**Scientist:** The target is a DmsE family decaheme c-type cytochrome from Shewanella.

Target sequence: MSLGILFFISFYGLATPWDTLTPEQLEQQLEQKFAEGKYSKKGADTCLMCHKKNEHVMAIFEGTHGQASHPQSPMANLQCEACHGPIGQHNRGGKEPMIAFGPNSQLPAASQNSVCLGCHNDAEQMAWHGSSHNLDEVACSDCHQVHVAQDPILAKENINTACTSCHLDAKADMNKRSSHPMKWDDMTCIDCHNPHGSMGESALNHTTINDTCYSCHADKRGPVLWEHAPVTENCANCH

Starting minibinder: MLDYKKLTRKEALKDYNIIEDAFKGEDDDFFVILEDKETGEEYLLEIEEAEFLGIDYSDEDYEYRLYEL

Predicted starting complex, target first:
């Protein structure tokens, strides 16, 4: 007699493994979840019923996106669901996926990035659409970490290493004697480039390379008052 | 901290219906969804791995964590 059988556990654990969905199937299900708009009743507490032992998950509360006291923070609003989408039926045996980020996500970079760009769409990110990194399908999470107390890429000492992990030509050039003082992180890639795009060539912070040079080397611009016609100078041609 | 109630196995069998198959959470966490027979309210019950695998527990006084869904 099965008096001790409190719960019959059905063997349907194969029904919804997230890694078996194609990117198209995943996006279709996520779009349906957004259209249904079924958000959790308790916000982050609903998520932590299952995720509370995950140290990476819990680290969100240590960072700027996890500060409920800051009114623009996700944690003051939809909390986990601000980034991961509405819970829907995800907490019912994993019947539905959630938005995942990073190299193990099957979402295209553009779909992952759209979550970030919902808030990060001005100032430094204003020229993202059409930028080299956007067109090459670089994800925000390829550079940034959110589930951390402090995003490492925001620390000056980590910027050059992060950029040169992919930009090997630049890594070699930083070792030249005539380079700017990049080796000890006194100057970083972002002193000249905006990795989120810009109106300038090669994502330079200014429209022209000369204007970028002149932002620090203003004394290299000749006397303007006796020029009879515009002279195009390219600082990179000599250096 | 997550709020939960303690629920004995005896109370779970008496007062609740199982309305979804048991499932695995993260890191050896296992759950079932219960419906209160009287109110219809739904809850998440944290269960043992043995119960998830269908191994019988006979201890009626075993205490579970019950979470509002």
């Amino acid at each position: 007699m099965s008096l001790g059988i409190l719960f019959f556990i059905s063997f349907y654990g194969l029904a919804t493994p997230w890694d078996t969905l194609t990117p198209e199937q995943l996006e279709q299900q996520l779009e349906q979840k957004f259209a249904e708009g079924k958000y959790s009743k308790k916000g982050a507490d609903t998520c932590l019923m299952c995720h509370k032992k995950n140290e990476h998950v819990m680290a969100i509360f240590e960072g700027t996106h996890g500060q409920a006291s800051h009114p623009q923070s996700p944690m003051a609003n939809l909390q986990c669901e601000a980034c991961h989408g509405p819970i829907g039926q995800h907490n019912r045996g994993g019947k539905e996926p959630m938005i995942a980020f990073g190299p193990n996500s099957q979402l295209p970079a553009a779909s992952q990035n759209s979550v970030c760009l919902g808030c990060h769409n001005d100032a430094e990110q204003m020229a993202w659409h059409g930028s080299s990194h956007n067109l090459d399908e670089v994800a925000c999470s390829d550079c940034h970490q959110v589930h951390v107390a402090q995003d490492p890429i925001l620390a000056k000492e980590n910027i050059n290493t992060a950029c040169t992990s992919c930009h090997l030509d630049a890594k070699a050039d930083m070792n030249k004697r005539s380079s700017h003082p990049m080796k000890w992180d006194d100057m970083t890639c972002i002193d000249c480039h905006n990795p989120h795009g810009s109106m300038g060539e090669s994502a330079l912070n200014h429209t022209t390379i000369n204007d970028t040079c002149y932002s620090c080397h203003a004394d290299k611009r000749g006397p303007v008052l006796w020029e009879h016609a515009p002279v195009t100078e390219n600082c990179a041609n000599c250096h | 901290m997550l709020d939960y109630k303690k629920l004995t196995r005896k109370e779970a069998l008496k007062d609740y219906n199982i309305i979804e198959d048991a499932f695995k959470g993260e890191d050896d966490d296992f759950f079932v969804i219960l419906e209160d027979k009287e109110t219809g309210e739904e809850y998440l019950l944290e269960i043992e791995e043995a119960e998830f695998l269908g191994i019988d527990y006979s201890d009626e006084d075993y205490e579970y964590r019950l979470y509002e869904l």

**Colleague:** All the structures and outcomes here are computed predictions, with no binding measurements behind them.

**Scientist:** The first round makes the binder swaps L13M and Y67R. What happens?

**Colleague:** L13, in the binder's first helix, rests against target L6, and Y67, on strand 6, against target M49. The pair is predicted to be damaging, and the binder can no longer be placed reliably. Putting a charge where an aromatic ring meets methionine may be costly, though L13M could contribute too. The starting design remains the current lead.

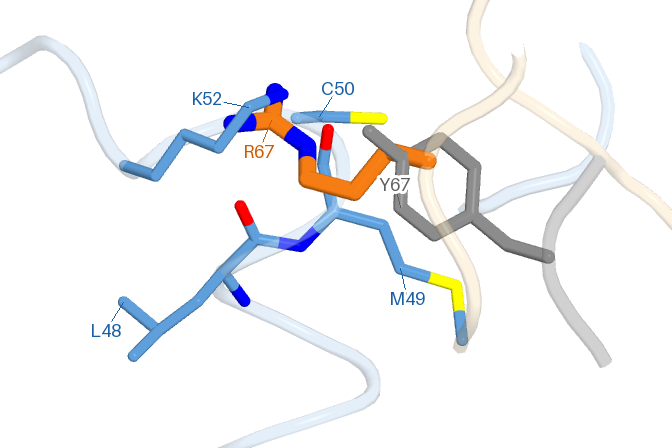
Y67R near target L48, M49, C50 and K52, overlaid on the earlier pose, with the old side chain gray, the new one orange and target residues blue. In every panel, a dashed line is a polar contact in that particular model; some don't hold up in repeat predictions, and the text doesn't count them.

**Scientist:** On strand 2, I18 touches target L6 and F7, while loop residue D56 touches target I5. What about I18F with D56T?

**Colleague:** They are predicted to be tolerated, without a gain, so neither is kept. F18 reaches only F7, T56 has no lasting partner, and contacts with target K52 and K53 disappear elsewhere. One hydrophobic side chain can plausibly stand in for another beside F7.

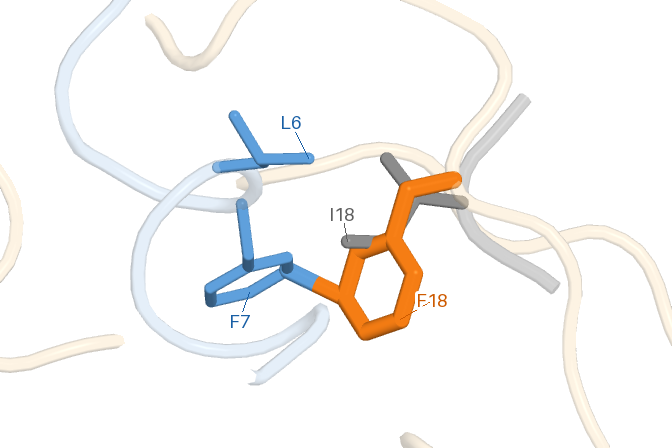
I18F beside target L6 and F7.

**Scientist:** D29 on strand 4 and E42 on strand 5 form salt bridges with target K53 and R92, respectively. How do D29E and E42Q fare?

**Colleague:** Together they are predicted to destabilize the complex, and no dependable arrangement emerges. Glutamine lacks the charge that pairs with arginine, while the longer glutamate may misplace the charge at 29. Either could be responsible.

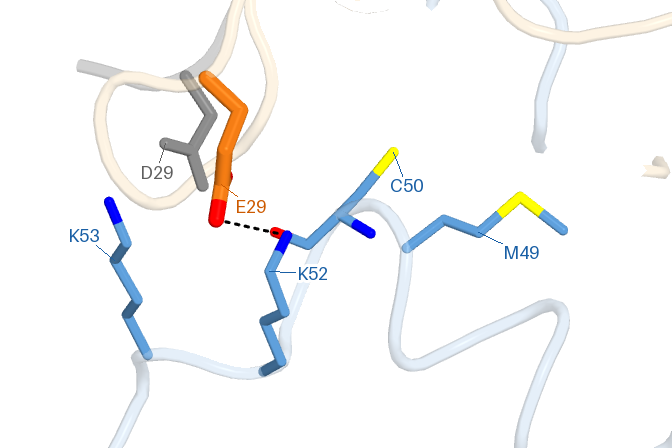
D29E with target M49, C50, K52 and K53.

**Scientist:** Next come R9K and D56K. R9, in the first helix, grazes target L3 and G4, and D56 lies against target I5.

**Colleague:** These are predicted to be tolerated, leaving the current lead unchanged. K9 brushes target F7, and K56 holds no consistent contact. The binder repositions, with its D27 engaging target C50, H51 and K52, while several contacts go, including the bridge from binder E46 to K52. Gains and losses may cancel.

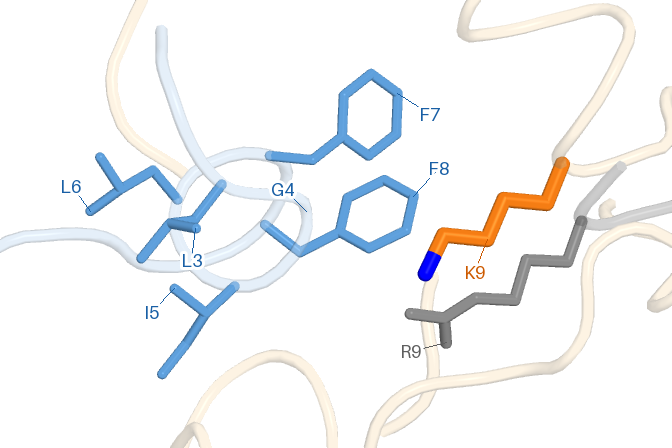
R9K alongside target residues L3 through F8.

**Scientist:** F30, on strand 4, has no regular target partner, and F52, in the second helix, only skims target I9. What do F30Y and F52M do?

**Colleague:** They are predicted to stabilize the complex greatly, and both enter the current lead. Y30 lies against target Y12, and M52 lightly meets target F8. As the binder resettles, its E20 rests against target R92, E48 bridges to target K53 and L69 meets target M49, although some packing with F7 and K53 is lost. The benefit may come from this overall fit, and neither swap can take sole credit.

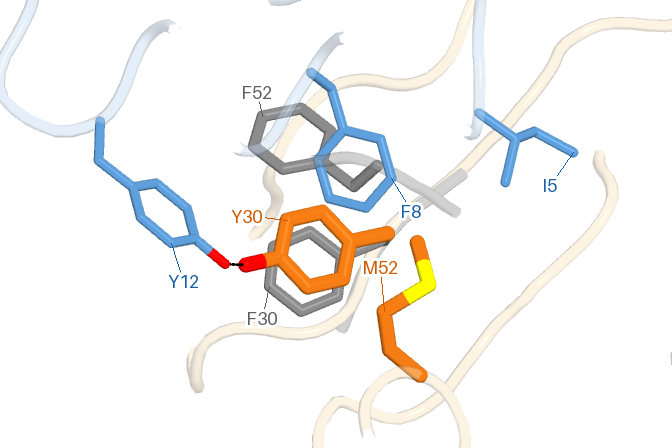
F52M and F30Y with target I5, F8 and Y12, the old binder overlaid on the new pose.

**Scientist:** So E20, on strand 2, now lies along target R92 and pairs with target K95. What if E20D shortens it?

**Colleague:** That swap is predicted to be damaging. D20 keeps the K95 bridge but leaves R92, and the binder moves, losing the contacts its E48 and L69 have just gained. Since the charge is unchanged, glutamate's extra reach probably matters.

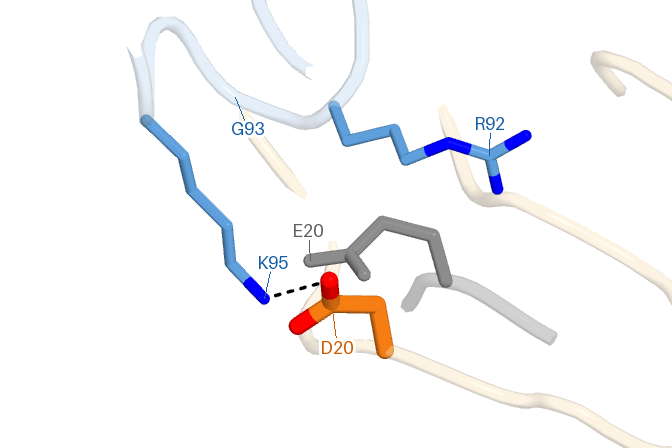
E20D near target R92, G93 and K95.

**Scientist:** This round combines the reversal M52F with Y57N. M52 grazes target F8, and loop residue Y57 sits against target I5 and L6.

**Colleague:** The combination is predicted to destabilize the complex. F52 settles against target I9, but N57 makes no lasting contact, and binder E46 and E48 lose their lysine bridges in an altered pose. Small, polar asparagine likely covers that hydrophobic patch poorly, though its effect can't be separated from the reversal's.

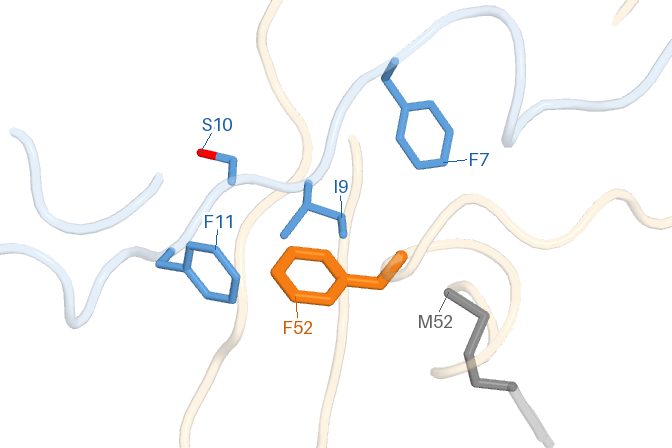
M52F with target F7, I9, S10 and F11, the old binder superimposed on the new pose.

**Scientist:** What about E42V alone, replacing the acid that pairs with target R92?

**Colleague:** It is predicted to be severely damaging. Valine touches target N91 and R92 but cannot form a salt bridge. The binder shifts, and its E35 pairs with R92 instead, while its L2 and E20 lose some packing. This suggests that the acid is needed specifically at 42.

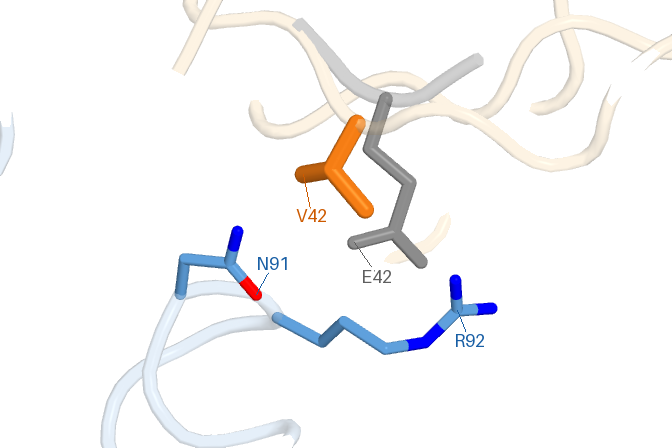
E42V beside target N91 and R92, with the old binder placed on the new pose.

**Scientist:** And E20N with F31R? E20 contacts target R92 and K95, and F31, on strand 4, covers target C50.

**Colleague:** The prediction is a less stable complex. N20 loses the K95 bridge and hardly reaches R92. R31 still touches C50 and hydrogen-bonds to the backbone of target M49, but sits near target K52. Both lost attraction and repulsion between positive charges could contribute.

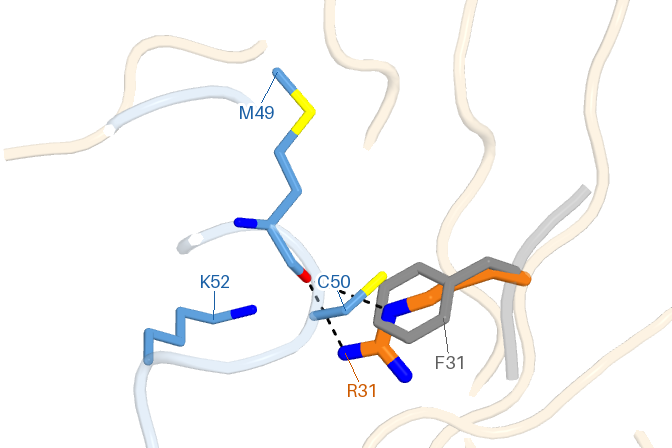
F31R with target M49, C50 and K52.

**Scientist:** F23, on strand 3, rests on target G93, and I33, on strand 4, on target R92. How do F23L and I33Y turn out?

**Colleague:** They are predicted to destabilize the complex sharply. Both keep their partners and add target N91, with Y33 hydrogen-bonding to it, but the binder moves and its E20 loses target K95. Perhaps the bulkier tyrosine displaces the binder from this loop, although F23L may share the blame.

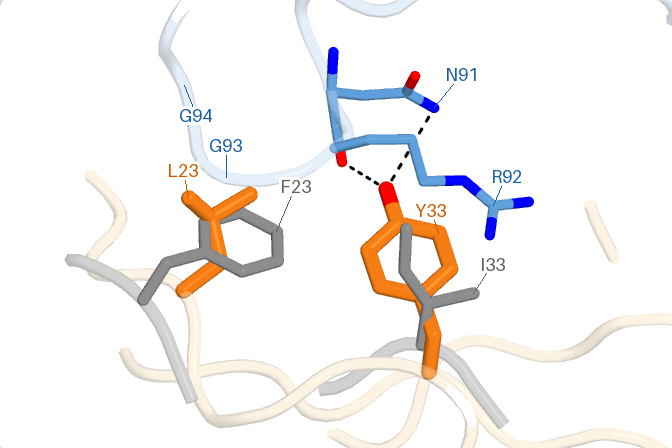
I33Y and F23L alongside target residues N91 through G94.

**Scientist:** Now two loop swaps, L2Y and A22R. L2 nestles against target D45, L48 and M49, and A22 against target F8.

**Colleague:** This pair is predicted to be very damaging, leaving no trustworthy placement for the binder. Both side chains become larger and more polar, which may suit these largely hydrophobic spots badly.

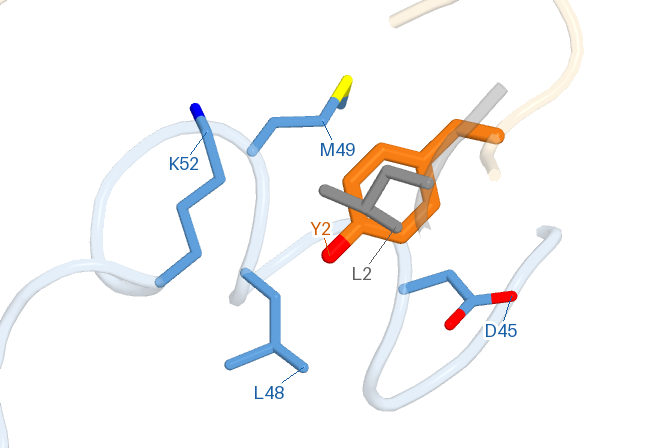
L2Y near target D45, L48, M49 and K52.

**Scientist:** What does A22V do by itself, at that same spot against target F8?

**Colleague:** Valine is predicted to be tolerated, but isn't carried forward. It trades F8 for glancing contacts with target F7 and I9, so a small hydrophobic residue seems to fit without adding anything.

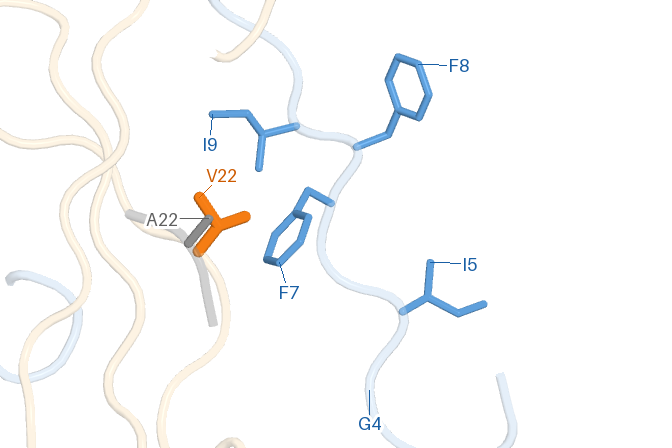
A22V with target F7, F8 and I9.

**Scientist:** L44, on strand 5, leans on target M49. What comes of L44Y?

**Colleague:** It is predicted to destabilize the complex. Tyrosine keeps M49 and hydrogen-bonds to target N91, yet the binder shifts and loses its bridges to target K52 and K53. Accommodating the ring apparently costs more than the hydrogen bonds return.

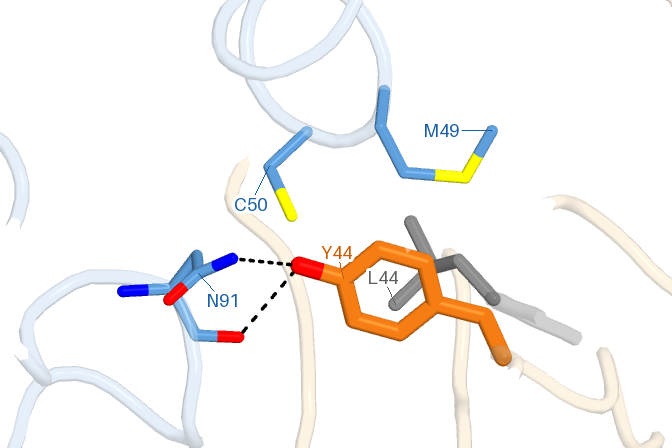
L44Y beside target M49, C50 and N91.

**Scientist:** Take E42W with I47M, both on strand 5. E42 pairs with target R92, while I47 has no persistent contact in the current lead.

**Colleague:** Heavy damage is predicted, with no credible docking arrangement. I47M isn't isolated, but the result fits the other swaps at 42, all of which remove the charge facing R92.

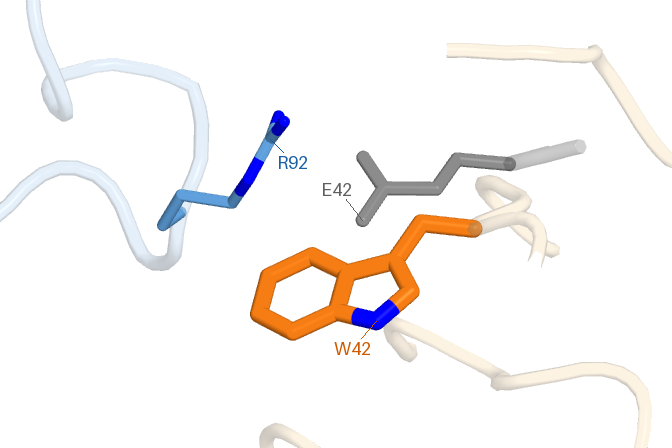
E42W next to target R92.

**Scientist:** What about I18V and I55F? In the current lead, neither I18 nor loop residue I55 consistently touches the target.

**Colleague:** They are predicted to be advantageous, and both join the current lead. V18 just brushes target F7, and F55 has no regular partner at this stage, so the contacts don't explain the gain.

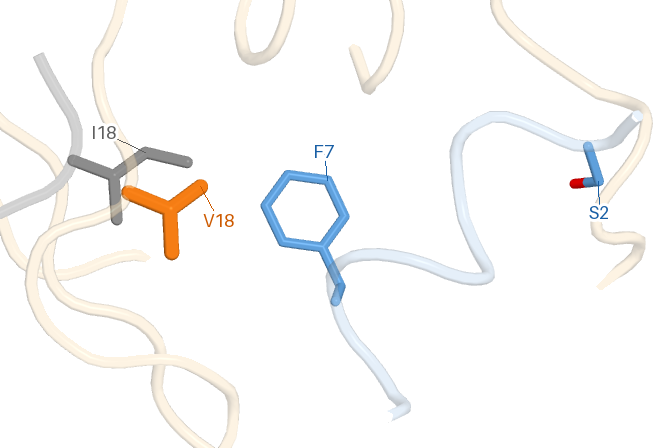
I18V with target S2 and F7.

**Scientist:** E26, on strand 3, hydrogen-bonds to target H51 and N54 and lies against H51. I33 touches target R92. How do E26S and I33Q do?

**Colleague:** A large destabilization is predicted. S26 bonds to H51 and the backbone of target C50, Q33 stays against R92, and binder D27 picks up target K53 and N54 as the pose changes. Polar glutamine may suit the arginine's hydrocarbon stem less well than isoleucine, but the contacts give no clear cause.

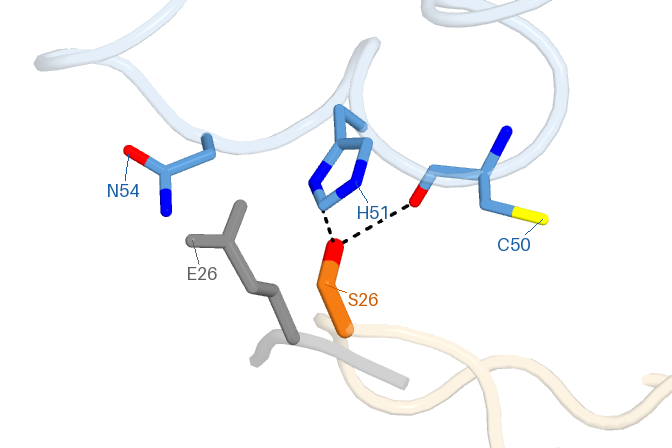
E26S near target C50, H51 and N54.

**Scientist:** Then D21F with E26L? Loop residue D21 touches target F7, and E26 has those bonds to H51 and N54.

**Colleague:** These are predicted to be strongly damaging, and the binder's position becomes uncertain. Two acids give way to bulky hydrophobic groups, possibly disturbing the local shape or the attraction to a positively charged site.

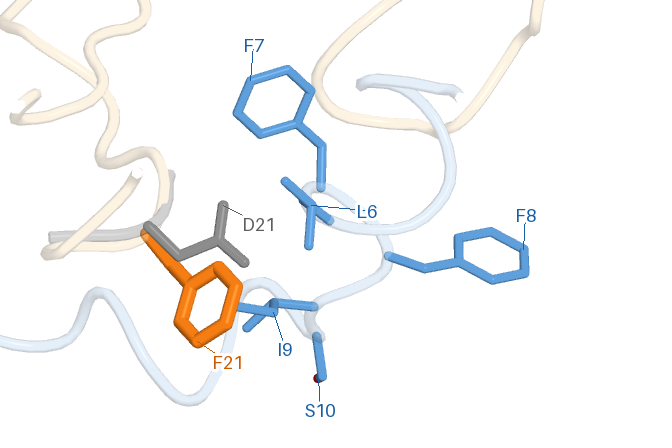
D21F alongside target residues L6 through S10.

**Scientist:** And E26P alone, replacing the same glutamate at target H51 and N54?

**Colleague:** Proline is predicted to be advantageous and is kept. It sits against target C50 and H51 without the old hydrogen bonds, so those appear dispensable. Its compact ring may fit closely or steady the backbone in a way serine and leucine would not, although those two only appear alongside other swaps.

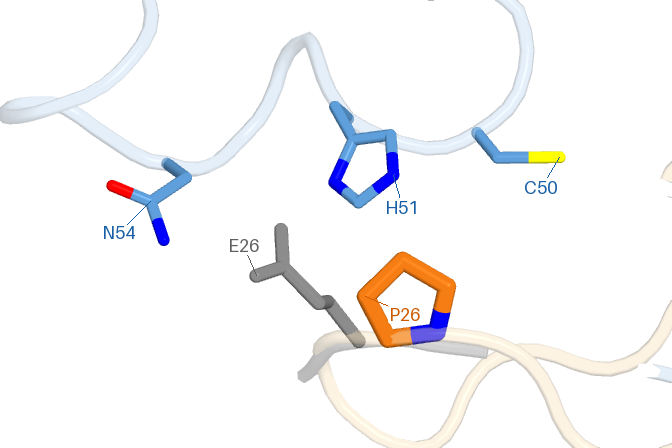
E26P with target C50, H51 and N54.

**Scientist:** Which design comes out best overall?

**Colleague:** The one carrying I18V, E26P, F30Y, F52M and I55F. It is predicted to form a far more stable complex than the starting design, with a confidently modelled interface in which V18 now meets target L6 and F55 meets target F8.

Final sequence: MLDYKKLTRKEALKDYNVIEDAFKGPDDDYFVILEDKETGEEYLLEIEEAEMLGFDYSDEDYEYRLYEL

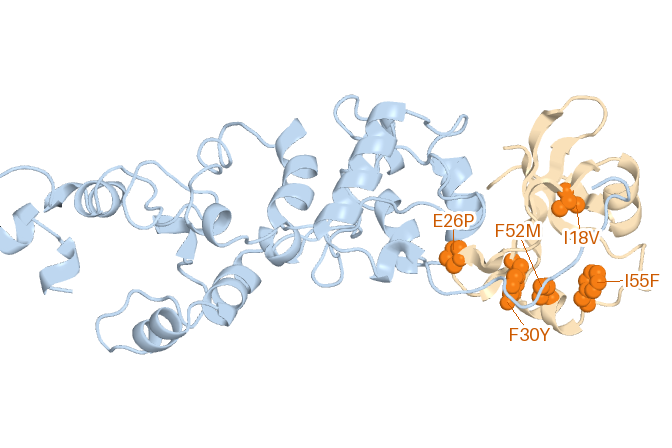
The whole final complex, with the target pale blue, the binder pale orange and side chains that differ from the start as orange spheres.

**Scientist:** So what does this target want from a binder?

**Colleague:** The predictions favor acids facing its basic residues. The clearest cases are binder E42 at target R92 and binder E20, long enough to reach both R92 and K95. Binder E46 pairs with target K52, and binder D29 and E48 with target K53.

They also favor nonpolar cover for the target's helix, with binder L2, L44, Y67 and L69 around M49, binder F31 on C50, and proline at 26 against C50 and H51. Binder F23 and I33 sit against the target loop at G93 and R92. Along the target's hydrophobic stretch from I5 to Y12, they support a small residue at binder position 22, retaining Y57, and the pairs Y30 with M52 and V18 with F55.

They argue against neutralizing position 42, shortening 20 or putting tyrosine at 44. Less certainly, since the swaps come in pairs, they disfavor arginine at 31 and bulky, more polar residues at 2, 22 or 33. Extra hydrogen bonds to target N91 look like a poor trade when salt bridges are lost along the way.